The starting design is a 113-residue nanobody set against a mostly helical face of its target, a bacterial DUF968 domain-containing protein.

Target sequence: MTKAEREHLSRVVALGCIVCRQLGHGETPAELHHVRSGRGIAQRADNFSVIPLCHQHHRNGGHGVAIHAGRQTWEQIFGAELELLQTNLELGGSA

Starting nanobody: QVQLVESGGGLVQPGRSLRLSCAASGYTISGKSSAWYRQAPGKQRELVASIFSSGYTNYADSVKGRFTISRDNGKNTVYLQMNSLKPEDTAVYYCNVNFGLYWGQGTQVTVSS

Structure prediction before any mutation:
């Protein structure tokens, strides 16, 4: 993993779960979810195509809560992975 | 280039209703999250309501059942319907888009006898 990738991942984790923040739960510890849609972005920089999700919204919640429990349903509720990735990149903005 | 313009604030009596609007220009709100925050004098800014790109909504406990956030993508506008207003709802209300990337200037809401 390159220095630039490590610094990016650290910045994204520091944002906290993007879903919990929008739910008003404040900063909730995040895991990194690698975006599966939009192969062009993922193909060039997999470790740059990450969004921050807490354990519940990433893996442990049920259908309609955790993205790994059903991505299509999750996206219908919260938003498309690529839209959230774009938002995350805009908030994290690299100079 | 990007502007968020809030309107609909004012002075009202307790128990009355107001509807805030946040019209966006230079940025398309469809497919993005939007939210309303408020800040009372001497207090930290707090999330009031949010709406996800899919239309899923969330509310602060203090406003649940009284406030409703909505969005009209055709008008590129986010709304906050505020019913049963209380003096503690007095604050400057700000809309934002994209998790706080863009903010409006704010509109004052004052609830007083």
């Amino acid at each position: 993993m390159t220095k630039a990738e490590r610094e990016h991942l650290s910045r994204v984790v520091a944002l906290g779960c993007i879903v919990c923040r929008q739910l008003g739960h404040g900063e909730t510890p995040a895991e990194l979810h690698h975006v599966r849609s939009g192969r062009g972005i993922a193909q060039r920089a997999d470790n740059f195509s990450v969004i921050p999700l807490c354990h519940q919204h990433h893996r442990n919640g049920g259908h309609g809560v955790a993205i790994h429990a059903g991505r299509q349903t999750w996206e219908q509720i919260f938003g498309a992975e690529l839209e959230l990735l774009q938002t995350n990149l805009e908030l994290g903005g690299s100079a | 280039q990007v502007q968020l313009v809030e309107s609909g604030g004012g002075l009202v009596q307790p128990g009355r209703s107001l509807r805030l609007s946040c019209a966006a220009s230079g940025y398309t709100i469809s497919g993005k999250s939007s939210a309303w925050y408020r800040q009372a004098p001497g207090k930290q800014r707090e999330l009031v309501a949010s709406i996800f790109s899919s239309g899923y909504t969330n509310y602060a406990d203090s406003v649940k059942g009284r406030f409703t956030i909505s969005r009209d993508n055709g008008k590129n506008t986010v709304y906050l319907q505020m019913n049963s207003l209380k003096p503690e709802d007095t604050a400057v209300y700000y809309c934002n888009v994209n998790f706080g990337l863009y903010w409006g200037q704010g509109t004052q809401v004052t609830v007083s006898s």

Numbering is sequential along each chain, with no antibody scheme. Of the nanobody's three binding loops, CDR1 touches target Gln22, CDR2 covers Gln22, Leu23 and Gln76 through Phe78, and CDR3 reaches Ile18, Gln22, Leu84, Thr87 and Glu90. All structures and binding changes here are computed predictions, not laboratory measurements. Each trial makes one substitution in the working design, the best nanobody so far, and is judged against it.

Trial 1. Binder Phe52, in CDR2, rests against target Gln22, Leu23 and Phe78. Is Phe52 to Leu expected to keep, gain or lose binding?

Result: It is expected to lose binding. The variant has no reliable placement, but leucine may be too short to fill this site.

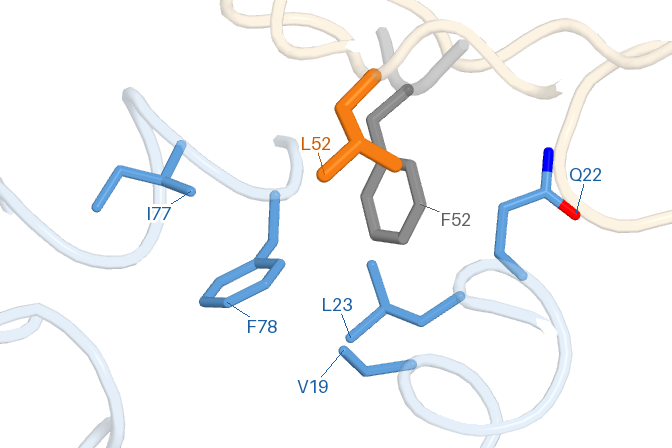
Phe52 to Leu near target Gln22, Leu23 and Phe78, with the old side chain gray, the new one orange and target residues blue. Only one of the repeated predictions is pictured each time, with dashes for its possible hydrogen bonds; some don't hold up in repeat predictions, and the text doesn't count them.

Trial 2. If the binder carries Phe52 to Val, replacing the same ring with a small branched group, is stronger binding predicted?

Result: No, predicted binding weakens, and the docking is uncertain. Hydrophobic character without sufficient reach seems inadequate here.

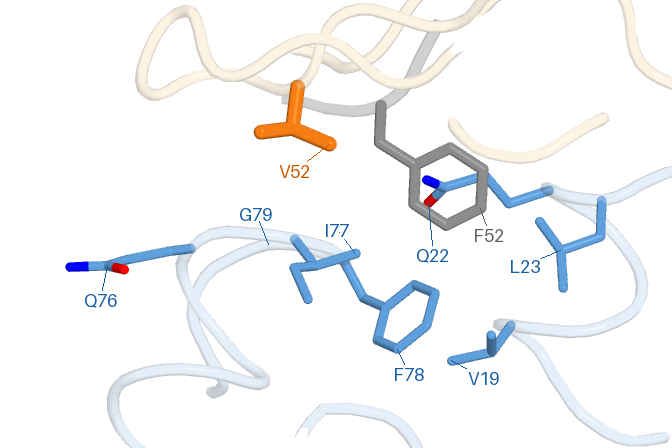
Phe52 to Val beside target Gln22, Leu23 and Phe78.

Trial 3. Binder Phe99, in CDR3, contacts target Ile18, Gln22, Leu84 and Thr87. How does Phe99 to Leu change predicted affinity?

Result: Predicted affinity rises, and Leu99 enters the working design. It trades target Leu84 for Leu91, and its backbone hydrogen-bonds to Arg21. Binder Tyr27 and Lys32 now engage target Glu90, and binder Ser53 bonds to Glu83, suggesting that the smaller residue lets the loops settle better.

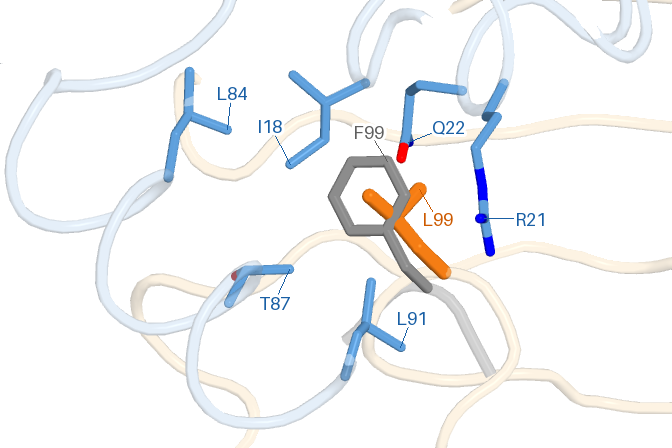
Phe99 to Leu among target Ile18, Arg21, Gln22, Thr87 and Leu91.

Trial 4. Binder Tyr56, in CDR2, leans on target Ile77. Suppose Tyr56 to Phe is present: is the nanobody a poorer binder?

Result: No, it is predicted to be about as good, and Tyr56 stays. Phenylalanine also meets Ile77, so the hydroxyl appears dispensable.

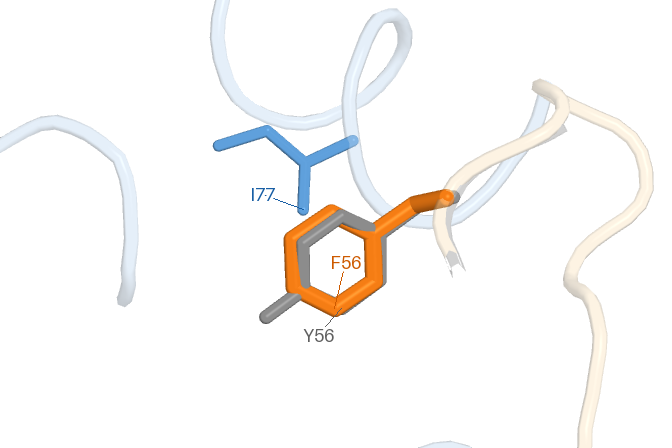
Tyr56 to Phe next to target Ile77.

Trial 5. Binder Ser54, in CDR2, hydrogen-bonds to the backbone of target Gln76 and Ile77. Does Ser54 to Phe compromise binding?

Result: Yes, predicted binding is severely compromised, and no dependable arrangement emerges. The ring cannot make serine's hydrogen bonds and probably crowds the target backbone.

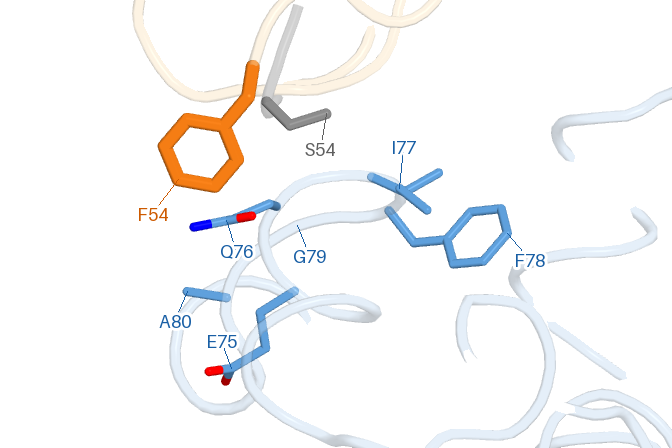
Ser54 to Phe near target Gln76, Ile77 and Phe78.

Trial 6. Tyr56 to Arg puts a charged chain in place of the binder ring touching target Ile77. Is this positive, negative or null for affinity?

Result: Negative, by prediction, with the binding geometry unresolved. Arginine is presumably a poorer partner for nonpolar isoleucine than either aromatic ring.

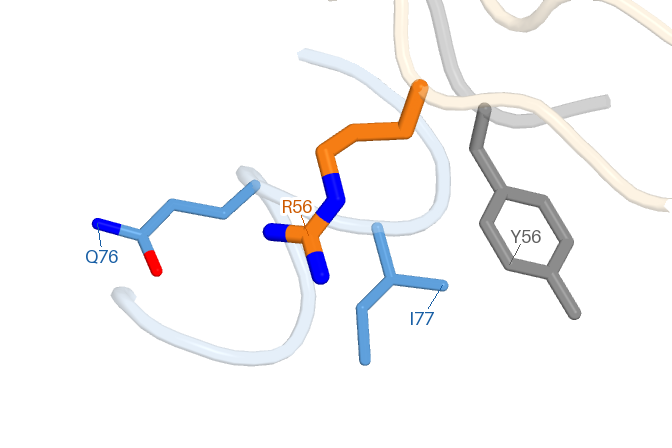
Tyr56 to Arg beside target Gln76 and Ile77.

Trial 7. Binder Ser50, in CDR2, touches target Gln22 and hydrogen-bonds to its backbone. Should Ser50 to Lys keep, gain or lose binding?

Result: A large loss is expected. The complex cannot be modelled with confidence, but a long, charged chain probably lacks room where serine fits.

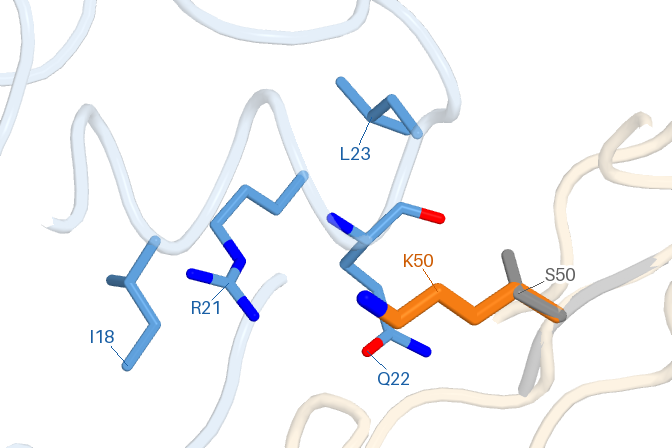
Ser50 to Lys, overlaid on the working design's pose, near target Gln22 and Leu23.

Trial 8. Binder Lys32, in CDR1, forms a salt bridge with target Glu90. If the binder carries Lys32 to Arg, does binding get stronger?

Result: Yes, modelled binding strengthens, and Arg32 is carried forward. It keeps the salt bridge and adds contact with target Gln86, while binder Leu99 settles against Arg21. Arginine's broad, flat tip may cover this helix better while supplying the same charge.

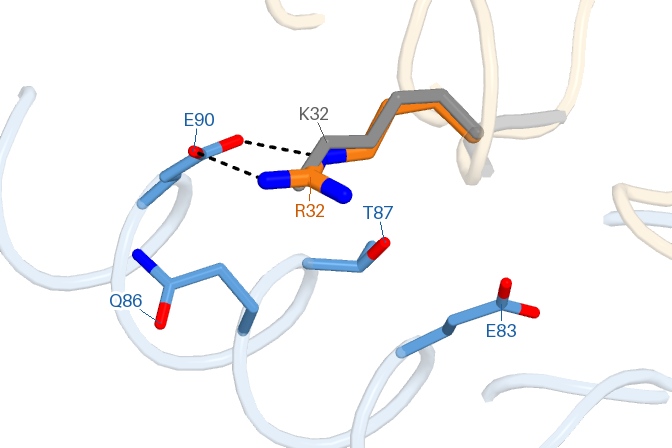
Lys32 to Arg with target Gln86, Thr87 and Glu90.

Trial 9. Binder Phe52 still lies against target Gln22, Leu23 and Phe78. What does Phe52 to Met do to predicted affinity?

Result: Predicted affinity holds steady, and Phe52 stays. Methionine keeps those partners, and binder Arg32 picks up target Thr87. A long, flexible nonpolar chain apparently substitutes for the ring where leucine and valine cannot.

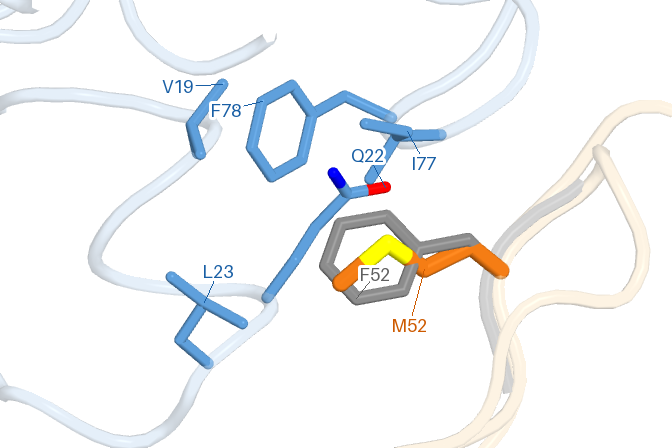
Phe52 to Met among target Gln22, Leu23 and Phe78.

Trial 10. Binder Arg32 touches target Gln86 and pairs with Glu90. Supposing Arg32 to Met is present, does the nanobody become a poorer binder?

Result: Yes, it is predicted to be far poorer, with no trustworthy placement. Methionine offers length without charge, which points to the salt bridge as important.

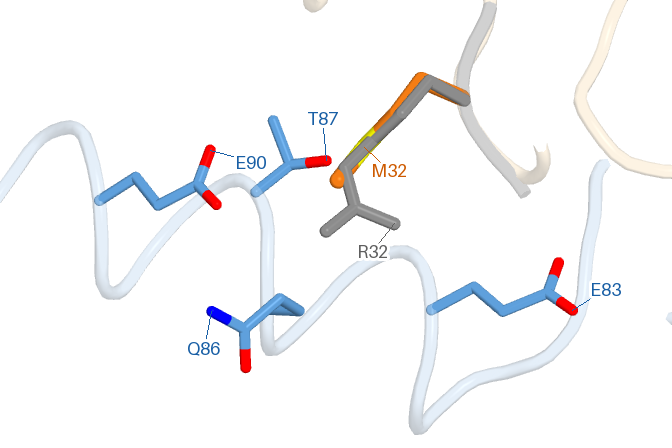
Arg32 to Met near target Gln86 and Glu90.

Trial 11. Binder Ser54 now hydrogen-bonds to the backbone of target Ile77. Does Ser54 to Tyr compromise binding?

Result: Yes, computed binding drops sharply, and the new contacts are uncertain. Tyrosine has a hydroxyl, but its bulky ring likely holds it too far out to replace serine's.

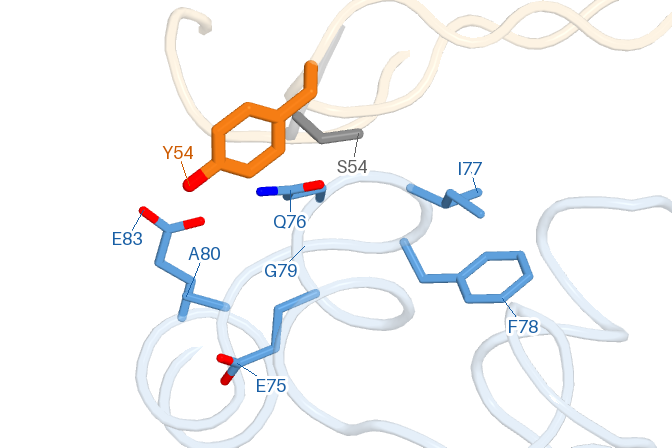
Ser54 to Tyr beside target Gln76, Ile77 and Phe78.

Trial 12. Binder Ser33, in CDR1, sits against target Gln22. Does Ser33 to Thr rate as positive, negative or null for affinity?

Result: Positive, by prediction, so Thr33 joins the working design. A hydrogen bond to Gln22 replaces the packing contact, while target Thr87 gains contact with binder Arg32 and loses its bond to binder Asn98. The added methyl may help orient the hydroxyl.

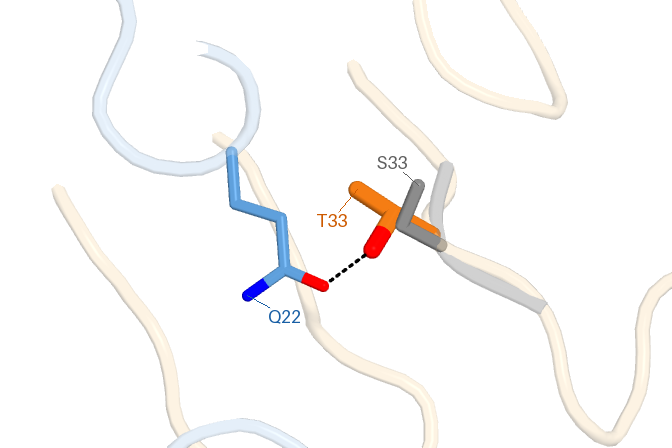
Ser33 to Thr next to target Gln22.

Trial 13. Binder Leu99 contacts target Ile18, Arg21, Gln22, Thr87 and Leu91, and its backbone bonds to Arg21. Is the reversal, Leu99 to Phe, expected to keep, gain or lose binding?

Result: It is expected to lose binding, so Leu99 stays. Phenylalanine makes the same contacts, which therefore do not explain the preference.

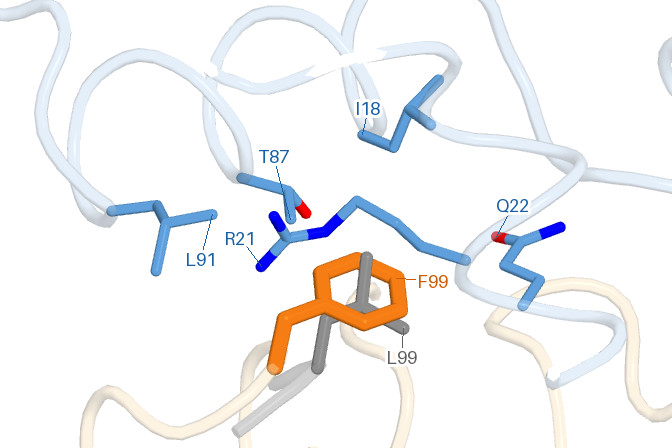
Leu99 to Phe among target Ile18, Arg21, Gln22, Thr87 and Leu91.

Trial 14. Binder Asn58, in CDR2, touches target Leu23 and hydrogen-bonds to its backbone. With Asn58 to Trp, does binding get stronger?

Result: No, predicted binding weakens instead. Tryptophan only grazes Leu23, and binder Ser50 loses its bond to the target Gln22 backbone. The large ring seems to disturb neighbouring polar contacts with little packing in return.

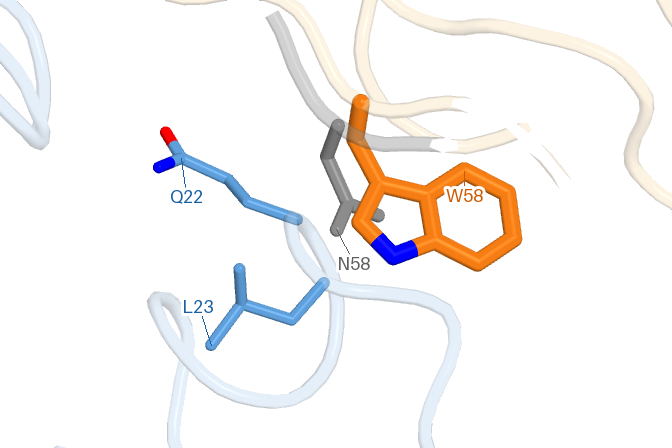
Asn58 to Trp beside target Gln22 and Leu23.

Trial 15. Binder Tyr27, in CDR1, rests on target Glu90 and hydrogen-bonds to it. How does predicted affinity respond to Tyr27 to Lys?

Result: Predicted affinity barely moves, and Tyr27 stays. Lysine forms a salt bridge with Glu90 and binder Asn98 regains target Thr87, but binder Arg32 loses Gln86 and Thr87. These changes may cancel.

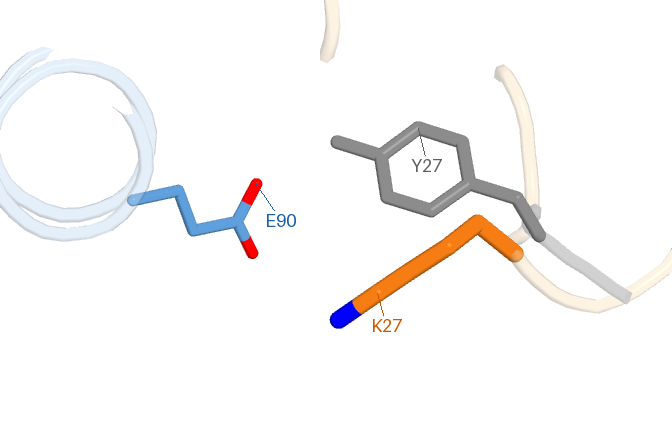
Tyr27 to Lys next to target Glu90.

Trial 16. Binder Asn98, in CDR3, hydrogen-bonds to target Glu90. Suppose Asn98 to Pro is present: is the result a poorer binder?

Result: Yes, a much poorer one is predicted, without a convincing docked structure. Proline cannot donate that bond, and its rigid ring may distort the loop carrying Leu99.

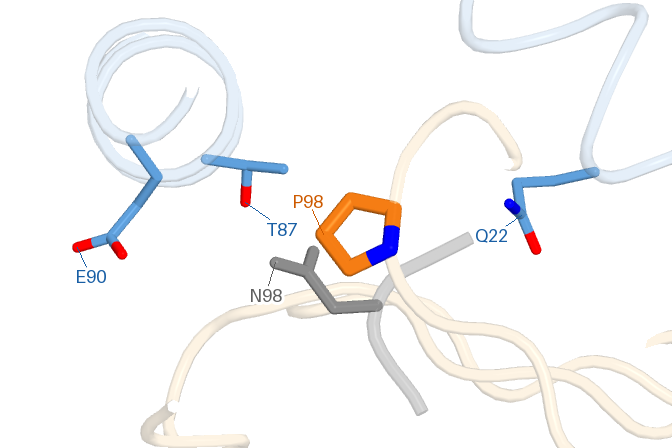
Asn98 to Pro near target Gln22, Thr87 and Glu90.

Trial 17. Phe52 to Tyr adds a hydroxyl to the binder ring contacting target Gln22, Leu23 and Phe78. Does it compromise binding?

Result: Yes, modelled binding suffers greatly. Tyrosine keeps Gln22 and Phe78 and even bonds to the Gln22 backbone, but loses Leu23. The new bond probably cannot repay the cost of fitting a polar group into a largely nonpolar site.

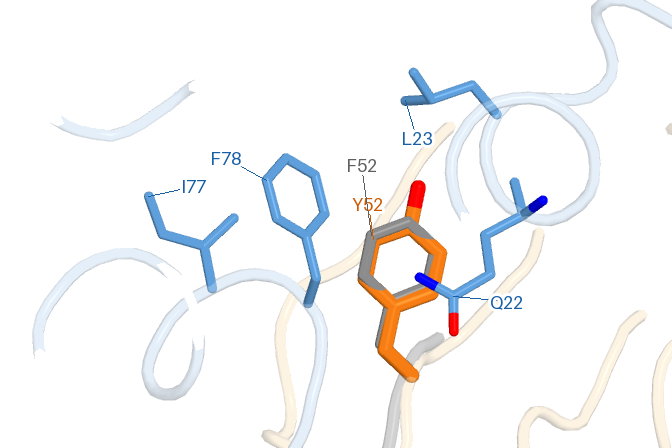
Phe52 to Tyr among target Gln22, Leu23 and Phe78.

Trial 18. In the working design, Ser54 bonds to the backbone of target Gln76 and Ile77. Is Ser54 to Pro positive, negative or null for affinity?

Result: Strongly negative, by prediction, with no reliable geometry. Proline is compact, so bulk is unlikely to be the whole problem at this position. Losing the hydroxyl and constraining the loop may both contribute.

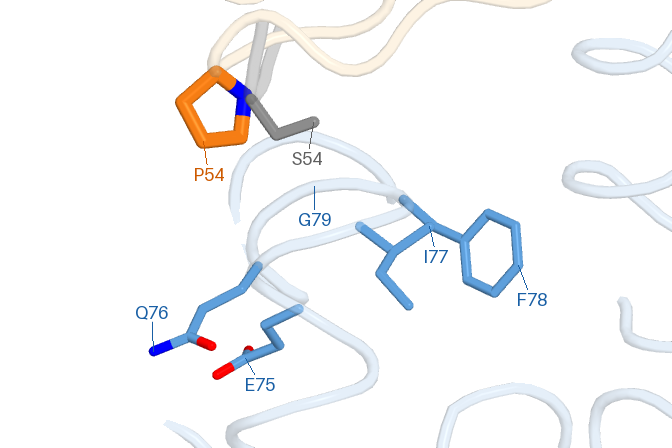
Ser54 to Pro, overlaid on the working design's pose, near target Gln76 and Ile77.

Trial 19. Binder Ser53, in CDR2, hydrogen-bonds to target Glu83. Should Ser53 to Tyr keep, gain or lose binding?

Result: A large loss is predicted, and the variant's position is uncertain. Tyrosine is probably too big to offer its hydroxyl to Glu83 without displacing the loop.

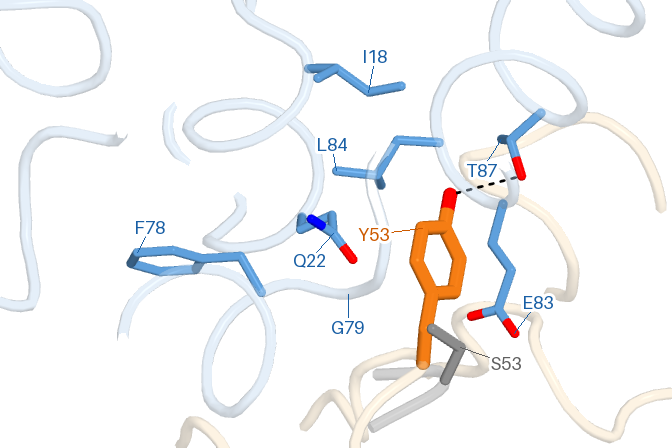
Ser53 to Tyr near target Phe78, Glu83 and Leu84.

The best design overall combines Phe99 to Leu, Lys32 to Arg and Ser33 to Thr. Its predicted binding is far better than the starting design's, although its interface is modelled with only moderate confidence.

Final nanobody: QVQLVESGGGLVQPGRSLRLSCAASGYTISGRTSAWYRQAPGKQRELVASIFSSGYTNYADSVKGRFTISRDNGKNTVYLQMNSLKPEDTAVYYCNVNLGLYWGQGTQVTVSS

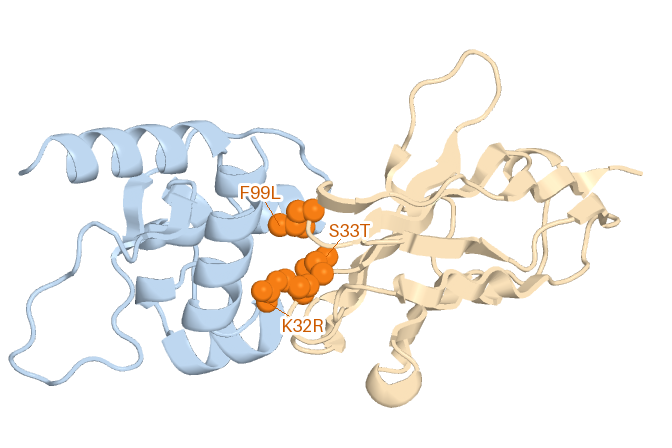
The whole final complex, with the target pale blue, the binder pale orange and the substituted side chains Arg32, Thr33 and Leu99 as orange spheres.

Against this target, the predictions favor well-fitted nonpolar side chains among short polar ones. Binder position 52 suits phenylalanine or methionine against target Gln22, Leu23 and Phe78. Position 99 prefers leucine to phenylalanine near target Ile18 and Leu91, and position 56 suits an aromatic ring on target Ile77.

For the polar contacts, they favor a positive charge at binder position 32, preferably arginine, facing target Glu90, while another at 27 brings no clear gain. They also favor threonine at 33 for target Gln22, serine at 53 for Glu83 and asparagine at 98 for Glu90, with binder Ser50, Ser54 and Asn58 bonding to the target backbone.

The predictions argue against large side chains at binder positions 50, 53, 54 and 58, proline at 54 or 98, arginine at 56, loss of the charge at 32, and leucine, valine or tyrosine at 52.